Scientist: An arginine reaches out from a strand of the target, a putative quinol monooxygenase from Pseudooceanicola, beside a helix. Our binder is a nanobody, numbered sequentially along its chain.

The target sequence is: MSGKAIVVKFSCTAEQIEEFVKTAIGHAAKVRTEEGCLRCDVLRPDDDPNSVYLYELFKSPEALKEHAAMPYMKDFGAAIQKMVESRHRVDVTLQN

The starting nanobody is: QVQLQESGGGLVQAGGSLRLSCTVSGRTLGNDVMGWFRQAAGKGREFVAAMDWIDGLSYHTDSVKGRFTISKDSAKNTMYLQMNSLKPEDTAVYYCAHAEKWKYFGRDRDKANWGQGTQVTVSS

Co-folded model of the target and the binder:
Amino acid sequence: MSGKAIVVKFSCTAEQIEEFVKTAIGHAAKVRTEEGCLRCDVLRPDDDPNSVYLYELFKSPEALKEHAAMPYMKDFGAAIQKMVESRHRVDVTLQN
Amino acid sequence: QVQLQESGGGLVQAGGSLRLSCTVSGRTLGNDVMGWFRQAAGKGREFVAAMDWIDGLSYHTDSVKGRFTISKDSAKNTMYLQMNSLKPEDTAVYYCAHAEKWKYFGRDRDKANWGQGTQVTVSS
């Protein structure tokens, strides 16, 4: 079973980063309730205080697709539009 | 150089539907943001809906929620706006927009790329 993951970088202003981190943590808690979610981590780079990474790992490509359809994704989209200056997603396959 | 071509506008009676299309050329889209804005006569250009191209994560302004849906066909480099339950207040020129960052649809709109617009007219 090859895990399917996404790594997403968000950049915010200094004024909004702390609110966005809290929002991302709440979002990640909802993602972790999904049967197909293996992990969903909120990460802050040591050398960039105004960025947040999400590392999200799912059991399968189908689990990732089911995740994308969850109703709380619309709430997260609205939060991104409000607080995030840029977003960059990479889809990855776990190699170990 | 990004080029945007809108289509699908026209005249429709209140309660009707239209689907707008926007085809993107001059760039392979990835972590880009694509969106729709509209401008009614005598008003400024207002945000309607937008999405991150790579995964379709989207946001719609409150006045169109439940009636309009943004979507895409990645193979055709085409974004759509499905407009249902149209009202006379939806009458406007609709513009396709492209940006590299979300903030360019807000405070830095001069850094976004814009189509020529397509007229939507909703008669009562």

How do they meet?

Colleague: That arginine is the target's Arg87. The site covers the strand from Glu85 to Arg89, the loop residue Val84, and the helical stretch from Met73 to Gln81. The nanobody's CDR2 spans helix and strand, CDR3 pairs with the strand's backbone, and Asn31 in CDR1 hydrogen-bonds to the target's His88 and Arg89. All the structures and binding outcomes here come from computation, not measurement.

Scientist: Tell me if L57F is predicted to compromise binding.

Colleague: Yes, severely. Leu57 in CDR2 rests against the target's Met73 and Gly77, and with phenylalanine there, no reliable complex emerges. The larger ring may not fit the interface as it stands. The starting design remains the current lead.

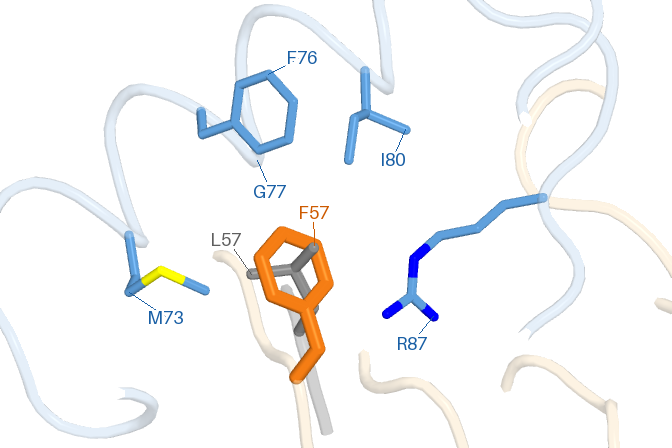
L57F near the target's Met73, Gly77 and Arg87, with the old side chain gray, the new one orange and target residues blue. Throughout, dashed lines are the polar contacts of just the one model drawn; the text counts only contacts that most of the models share.

Scientist: Describe the change in predicted affinity from I54V+L57F.

Colleague: It falls sharply, again with no dependable pose. Valine shortens Ile54, which lies against the target's Arg89 in the current lead. L57F alone already does this badly, so we learn only that valine doesn't rescue it.

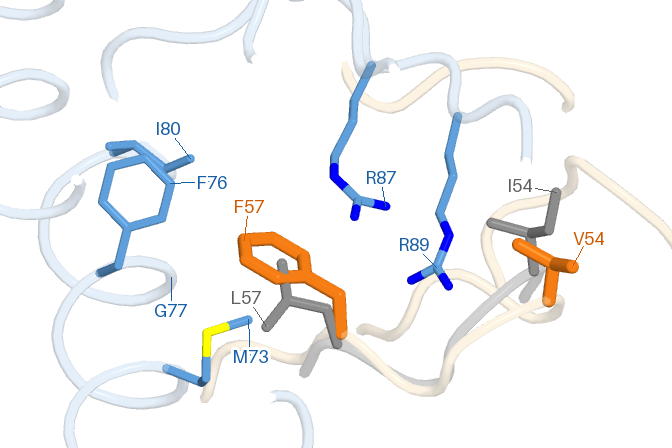
I54V+L57F with the target's Met73, Gly77, Arg87 and Arg89.

Scientist: Is D52Y+G106T expected to increase affinity?

Colleague: Yes, an increase is expected, and this becomes the current lead. In CDR2, Asp52 gives up a salt bridge to the target's Arg87, while Tyr52 lies against both Arg87 and Ile80. An aromatic face can suit an arginine's flat, charged end. The binder's Leu57 also reaches Arg87, and Trp102 trades its Ile80 contact for a hydrogen bond to the Gln81 backbone. Position 106 in CDR3 makes no lasting contact either way, but this pair alone can't assign the credit.

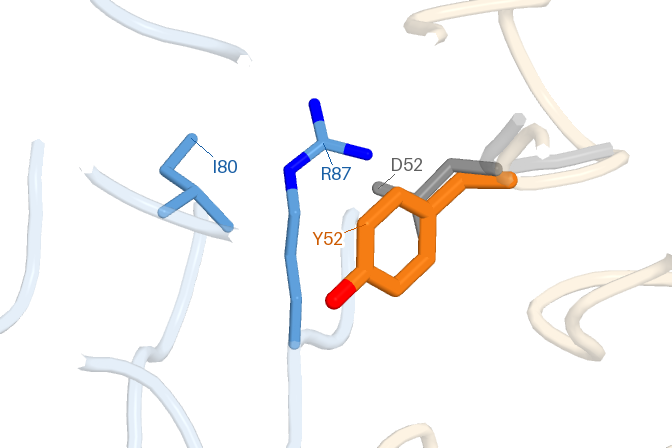
D52Y beside the target's Ile80 and Arg87.

Scientist: Label D55A as a predicted gain, loss or neutral.

Colleague: A large loss. Asp55 in CDR2 forms salt bridges with the target's Arg87 and Arg89. Alanine offers neither charge nor reach, and the model can't settle on a binding mode. That suggests the acid helps anchor the loop on this positive patch.

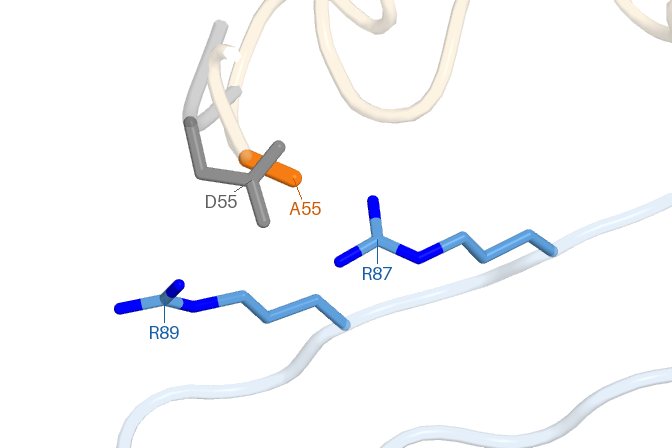
D55A laid onto the earlier design's pose, with the target's Arg87 and Arg89.

Scientist: Up, down or flat: where does Y52D+T106V take predicted binding?

Colleague: Down. Asp52 recovers the salt bridge with the target's Arg87 but loses the ring's contact with that arginine and Ile80, and the binder's Tyr59 leaves Ala78. Val106, like threonine, has no stable partner on the target. Losing the ring is a plausible cause, though both mutations could matter.

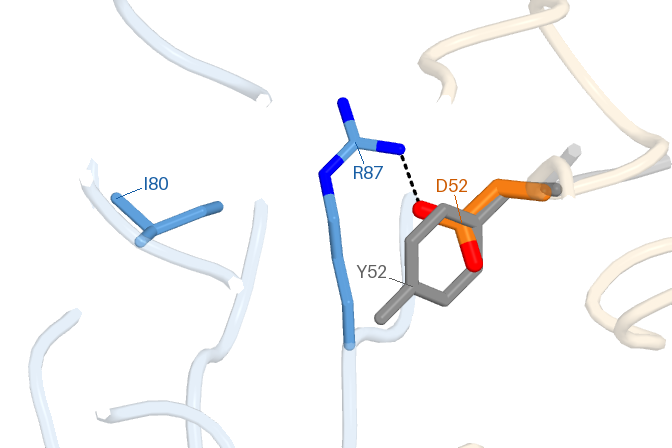
Y52D beside the target's Ile80 and Arg87.

Scientist: Does M34L compromise binding in the prediction?

Colleague: It doesn't; it strengthens it, and joins the current lead. Neither methionine nor leucine at this CDR1 position stays in touch with the target. Some helix contacts even disappear: the binder's Tyr52 leaves Ile80, Leu57 leaves Gly77, and Tyr59 leaves Ala78. The contacts don't explain the gain; leucine may support the loops from within.

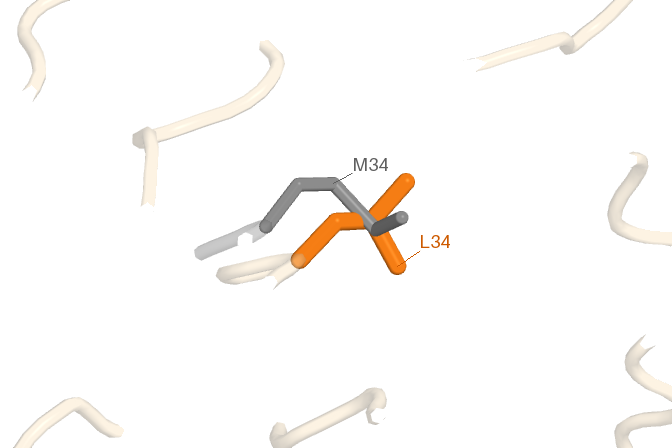
M34L, with no target residue close enough to be drawn.

Scientist: What happens to predicted affinity with Y52E+Y59F?

Colleague: It falls a long way, so the M34L design stays. Glu52 still lies against the target's Arg87, but forms no salt bridge. In CDR2, Tyr59 touches the target's Gly77, Ile80 and Gln81, whereas Phe59, lacking the hydroxyl, shifts to Ala78 and Gln81. Either change could be responsible.

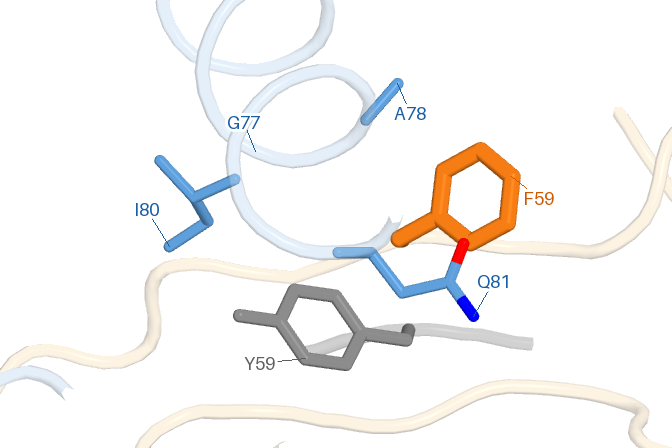
Y59F with the target's Gly77, Ala78, Ile80 and Gln81.

Scientist: Should we expect R107N to increase affinity?

Colleague: No; a decrease is expected. Arg107 in CDR3 makes a salt bridge with the target's Glu85, and the shorter, neutral asparagine holds no contact. The binder's Tyr52 regains Ile80 and Leu57 regains Gly77, but that apparently doesn't make up for the lost charge pair.

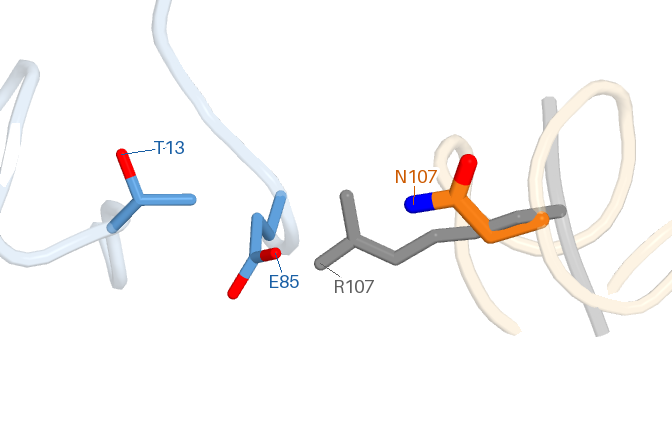
R107N with the target's Thr13 and Glu85.

Scientist: Is Y52W+D55Q a gain, a loss or neutral in the model?

Colleague: A heavy loss, with no trustworthy placement of the binder. Tryptophan enlarges the ring beside the target's Arg87, while glutamine removes the charge that pairs with Arg87 and Arg89. The result fits what D55A suggests about that charge, but leaves tryptophan's own effect unknown.

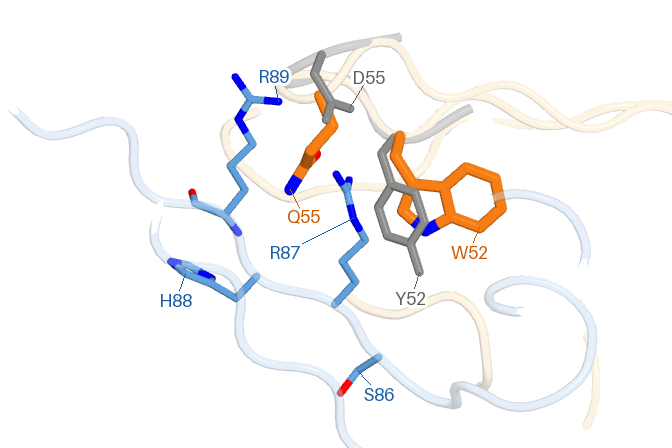
Y52W+D55Q laid onto the earlier design's pose, with the target's Ser86 through Arg89.

Scientist: Does predicted binding go up, down or stay flat with L57I?

Colleague: Far down. Leu57 sits against the target's Arg87, whereas isoleucine only grazes Arg87 and Gly77, although the binder's Asn31 picks up contact with Arg89. The side chains are equal in size, so shape probably matters: isoleucine branches closer to the backbone and seems to fill this space poorly.

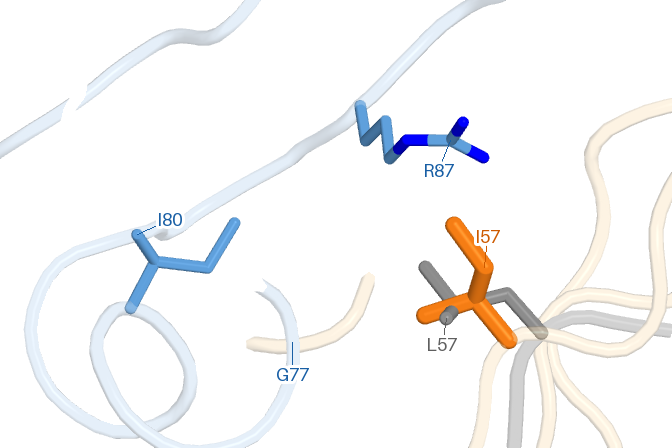
L57I with the target's Gly77, Ile80 and Arg87.

Scientist: Tell me whether K101G compromises modelled binding.

Colleague: Yes, badly. Lys101 in CDR3 leans on the target's Ser86, and glycine loses that contact. The binder's neighboring Trp102 and Lys103 also lose their backbone hydrogen bonds to Glu85. Glycine's flexibility may loosen the segment that pairs with the strand. Added helix contacts from Leu57 and Tyr59 don't compensate.

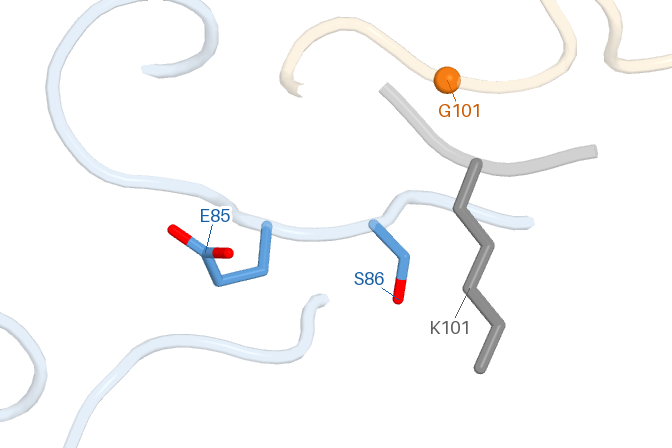
K101G beside the target's Glu85 and Ser86.

Scientist: Describe what Y59R does to predicted affinity.

Colleague: It drops steeply. Of the tyrosine's partners on the target helix, Gly77, Ile80 and Gln81, arginine keeps only Gln81. The binder's Leu57 regains Gly77, but CDR3 loses its backbone pairing with Glu85 and the Trp102 hydrogen bond to Gln81. I infer that the ring against the helix helps position the other loop too.

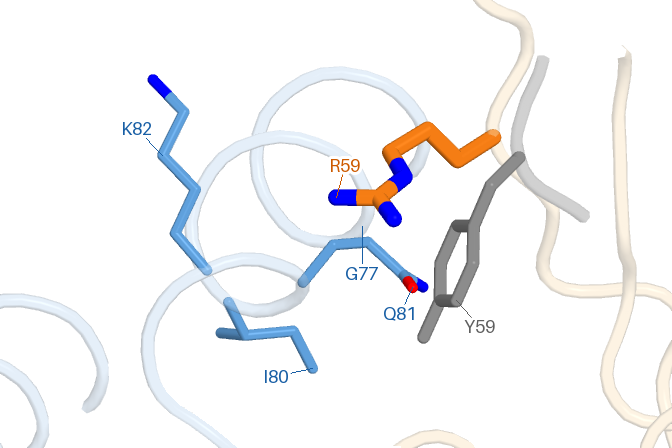
Y59R with the target's Gly77, Ile80, Gln81 and Lys82.

Scientist: Is an increase in affinity expected from Y52D+K101Q?

Colleague: No; a large decrease is expected. Asp52 touches the target's Arg87 and forms a salt bridge with it, Gln101 keeps the lysine's contact with Ser86, and the binder's Leu57 gains Gly77. Those contacts don't account for the drop, and this variant can't separate the mutations.

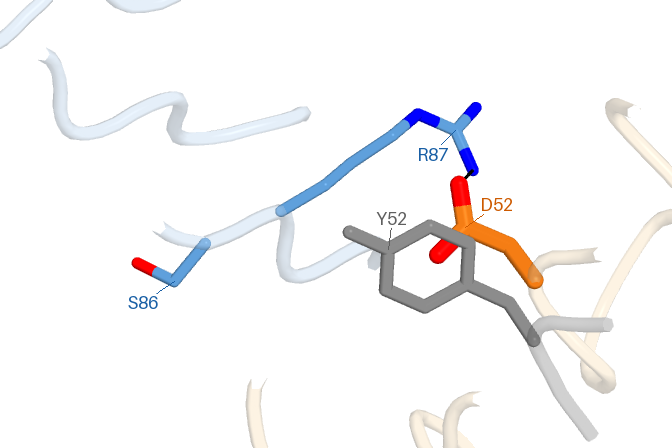
Y52D with the target's Ser86 and Arg87.

Scientist: Gain, loss or neutral: what is the prediction for I54V+L57I?

Colleague: Loss, and a big one. Ile54 lies against the target's Arg89, while the shorter valine merely brushes Arg87 and Arg89. Ile57 again only skims Gly77 and Arg87. CDR2 seems to fit more loosely, but L57I alone is already very costly, so valine's share is unclear.

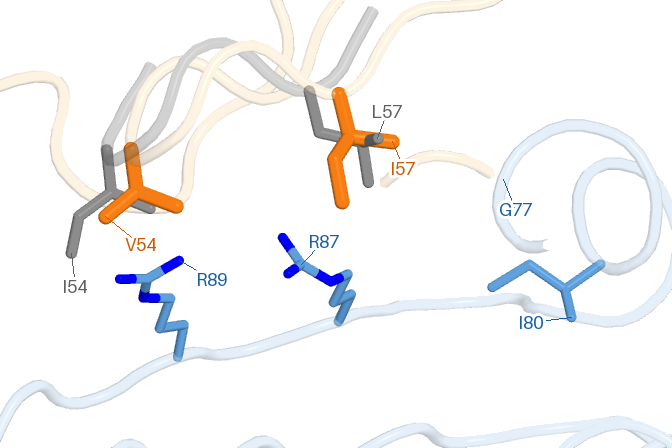
I54V+L57I with the target's Gly77, Ile80, Arg87 and Arg89.

Scientist: Up, down or flat for modelled binding with L57K?

Colleague: Sharply down, and no convincing complex forms. Leucine's contact with the target's Arg87 is uncharged. Lysine would bring a positive charge close to that arginine and to a largely nonpolar helix face, which is probably unfavorable on both sides.

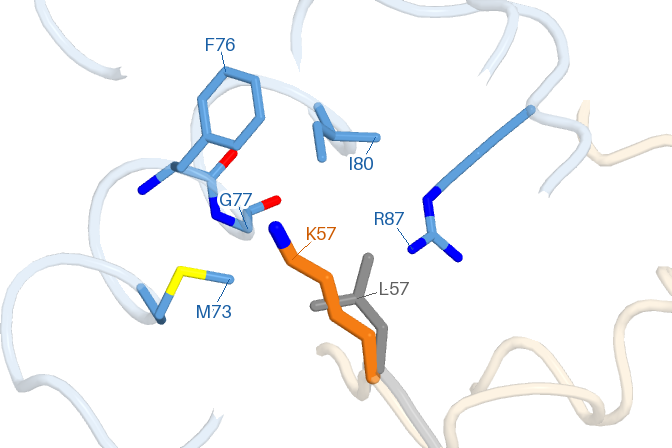
L57K laid onto the earlier design's pose, with the target's Met73, Phe76, Ile80 and Arg87.

Scientist: Is binding predicted to suffer with Y52L?

Colleague: Yes, greatly; the model finds no pose it can rely on. Tyr52 lies against the target's Arg87, and leucine offers a nonpolar surface without the flat ring or hydroxyl. Hydrophobicity alone appears insufficient here.

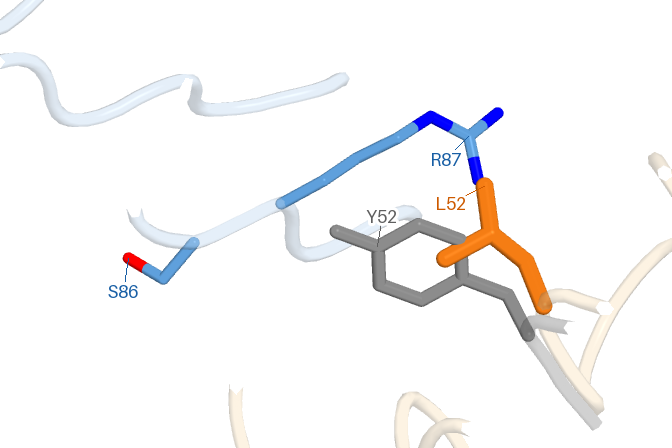
Y52L beside the target's Ser86 and Arg87.

Scientist: How does predicted affinity change with L57E+K101R?

Colleague: It falls substantially. Arg101 preserves the contact with the target's Ser86. Glu57 swaps leucine's close fit against Arg87 for glancing contacts with Met73, Gly77 and Arg87, and gains no salt bridge. A charge may be unwelcome at 57 whatever its sign, though K101R could contribute.

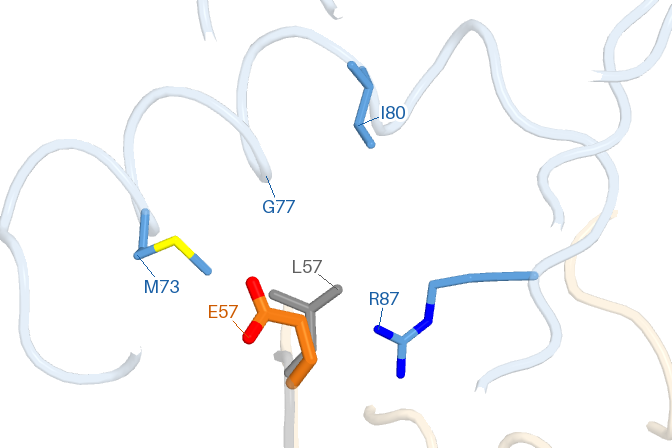
L57E with the target's Met73, Gly77, Ile80 and Arg87.

Scientist: Is Y52D by itself expected to raise affinity?

Colleague: No; a steep decrease is expected, even though Asp52 touches the target's Arg87 with a salt bridge and the binder's Leu57 regains Gly77. This isolates position 52: in the current lead, tyrosine is favored over the charge pair. Perhaps its broad ring seats the arginine better while the binder's Asp55 supplies the negative charge.

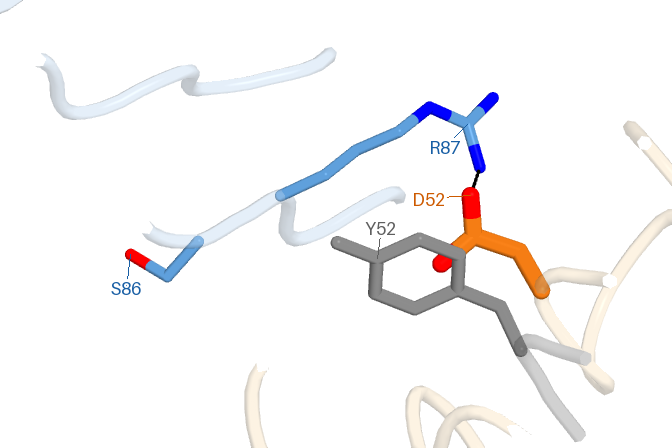
Y52D alone, with the target's Ser86 and Arg87.

Scientist: Label L57F, made on the current lead, as a predicted gain, loss or neutral.

Colleague: Gain, and it is carried forward. Where leucine touches just the target's Arg87, Phe57 also reaches Met73, Phe76, Gly77 and Ile80, linking strand and helix. The binder's Trp102 adds contact with Val84. Glycine's lack of a side chain plausibly leaves room for the ring. The same mutation does very poorly in the starting design, so its value depends on D52Y, G106T or M34L, and we can't tell which.

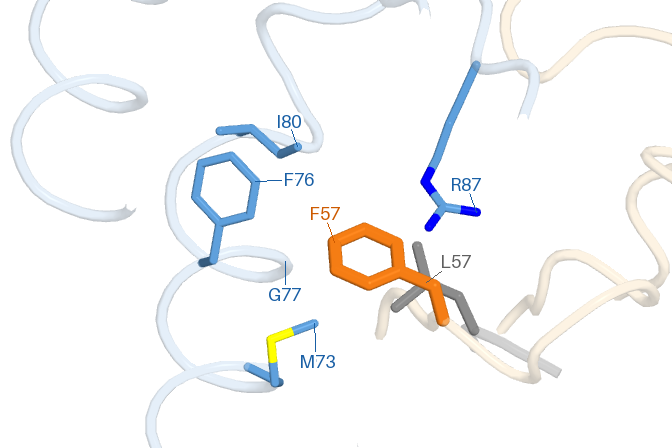
L57F with the target's Met73, Phe76, Gly77, Ile80 and Arg87.

Scientist: Which design comes out best overall?

Colleague: The one carrying M34L+D52Y+L57F+G106T. It is predicted to bind far better than the start, and its interface is modelled with confidence.

Its sequence is: QVQLQESGGGLVQAGGSLRLSCTVSGRTLGNDVLGWFRQAAGKGREFVAAMYWIDGFSYHTDSVKGRFTISKDSAKNTMYLQMNSLKPEDTAVYYCAHAEKWKYFTRDRDKANWGQGTQVTVSS

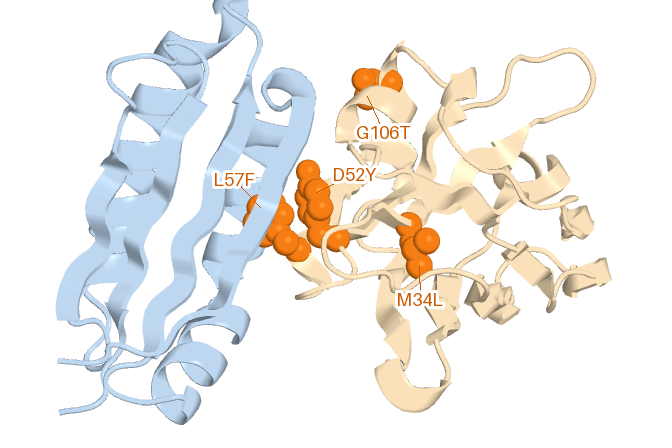
The whole final complex, with the target pale blue, the binder pale orange and side chains that differ from the start as orange spheres.

Scientist: So what does this target want from a binder?

Colleague: Around the target's Arg87 and Arg89, the predictions favor tyrosine at binder position 52 and an acid at 55. Against the helix, they favor tyrosine at 59 and phenylalanine at 57, the latter only with the other mutations in place. Leu34 helps without touching the target.

Along the strand, they favor keeping Lys101 against Ser86, and the backbones of Trp102 and Lys103 paired with Glu85. Arginine is preferred to asparagine at 107, though its salt bridge isn't among the final contacts. Asn31 holds the target's His88 and Arg89 but is never varied, and Thr106 is never tested alone.

They argue against aspartate or leucine at 52, removing the charge at 55, isoleucine or a charged side chain at 57, arginine at 59 and glycine at 101. Overall, the predictions favor well-fitted aromatic rings across the helix and Arg87, an acid between the target's arginines, and an undisturbed CDR3 backbone along the strand.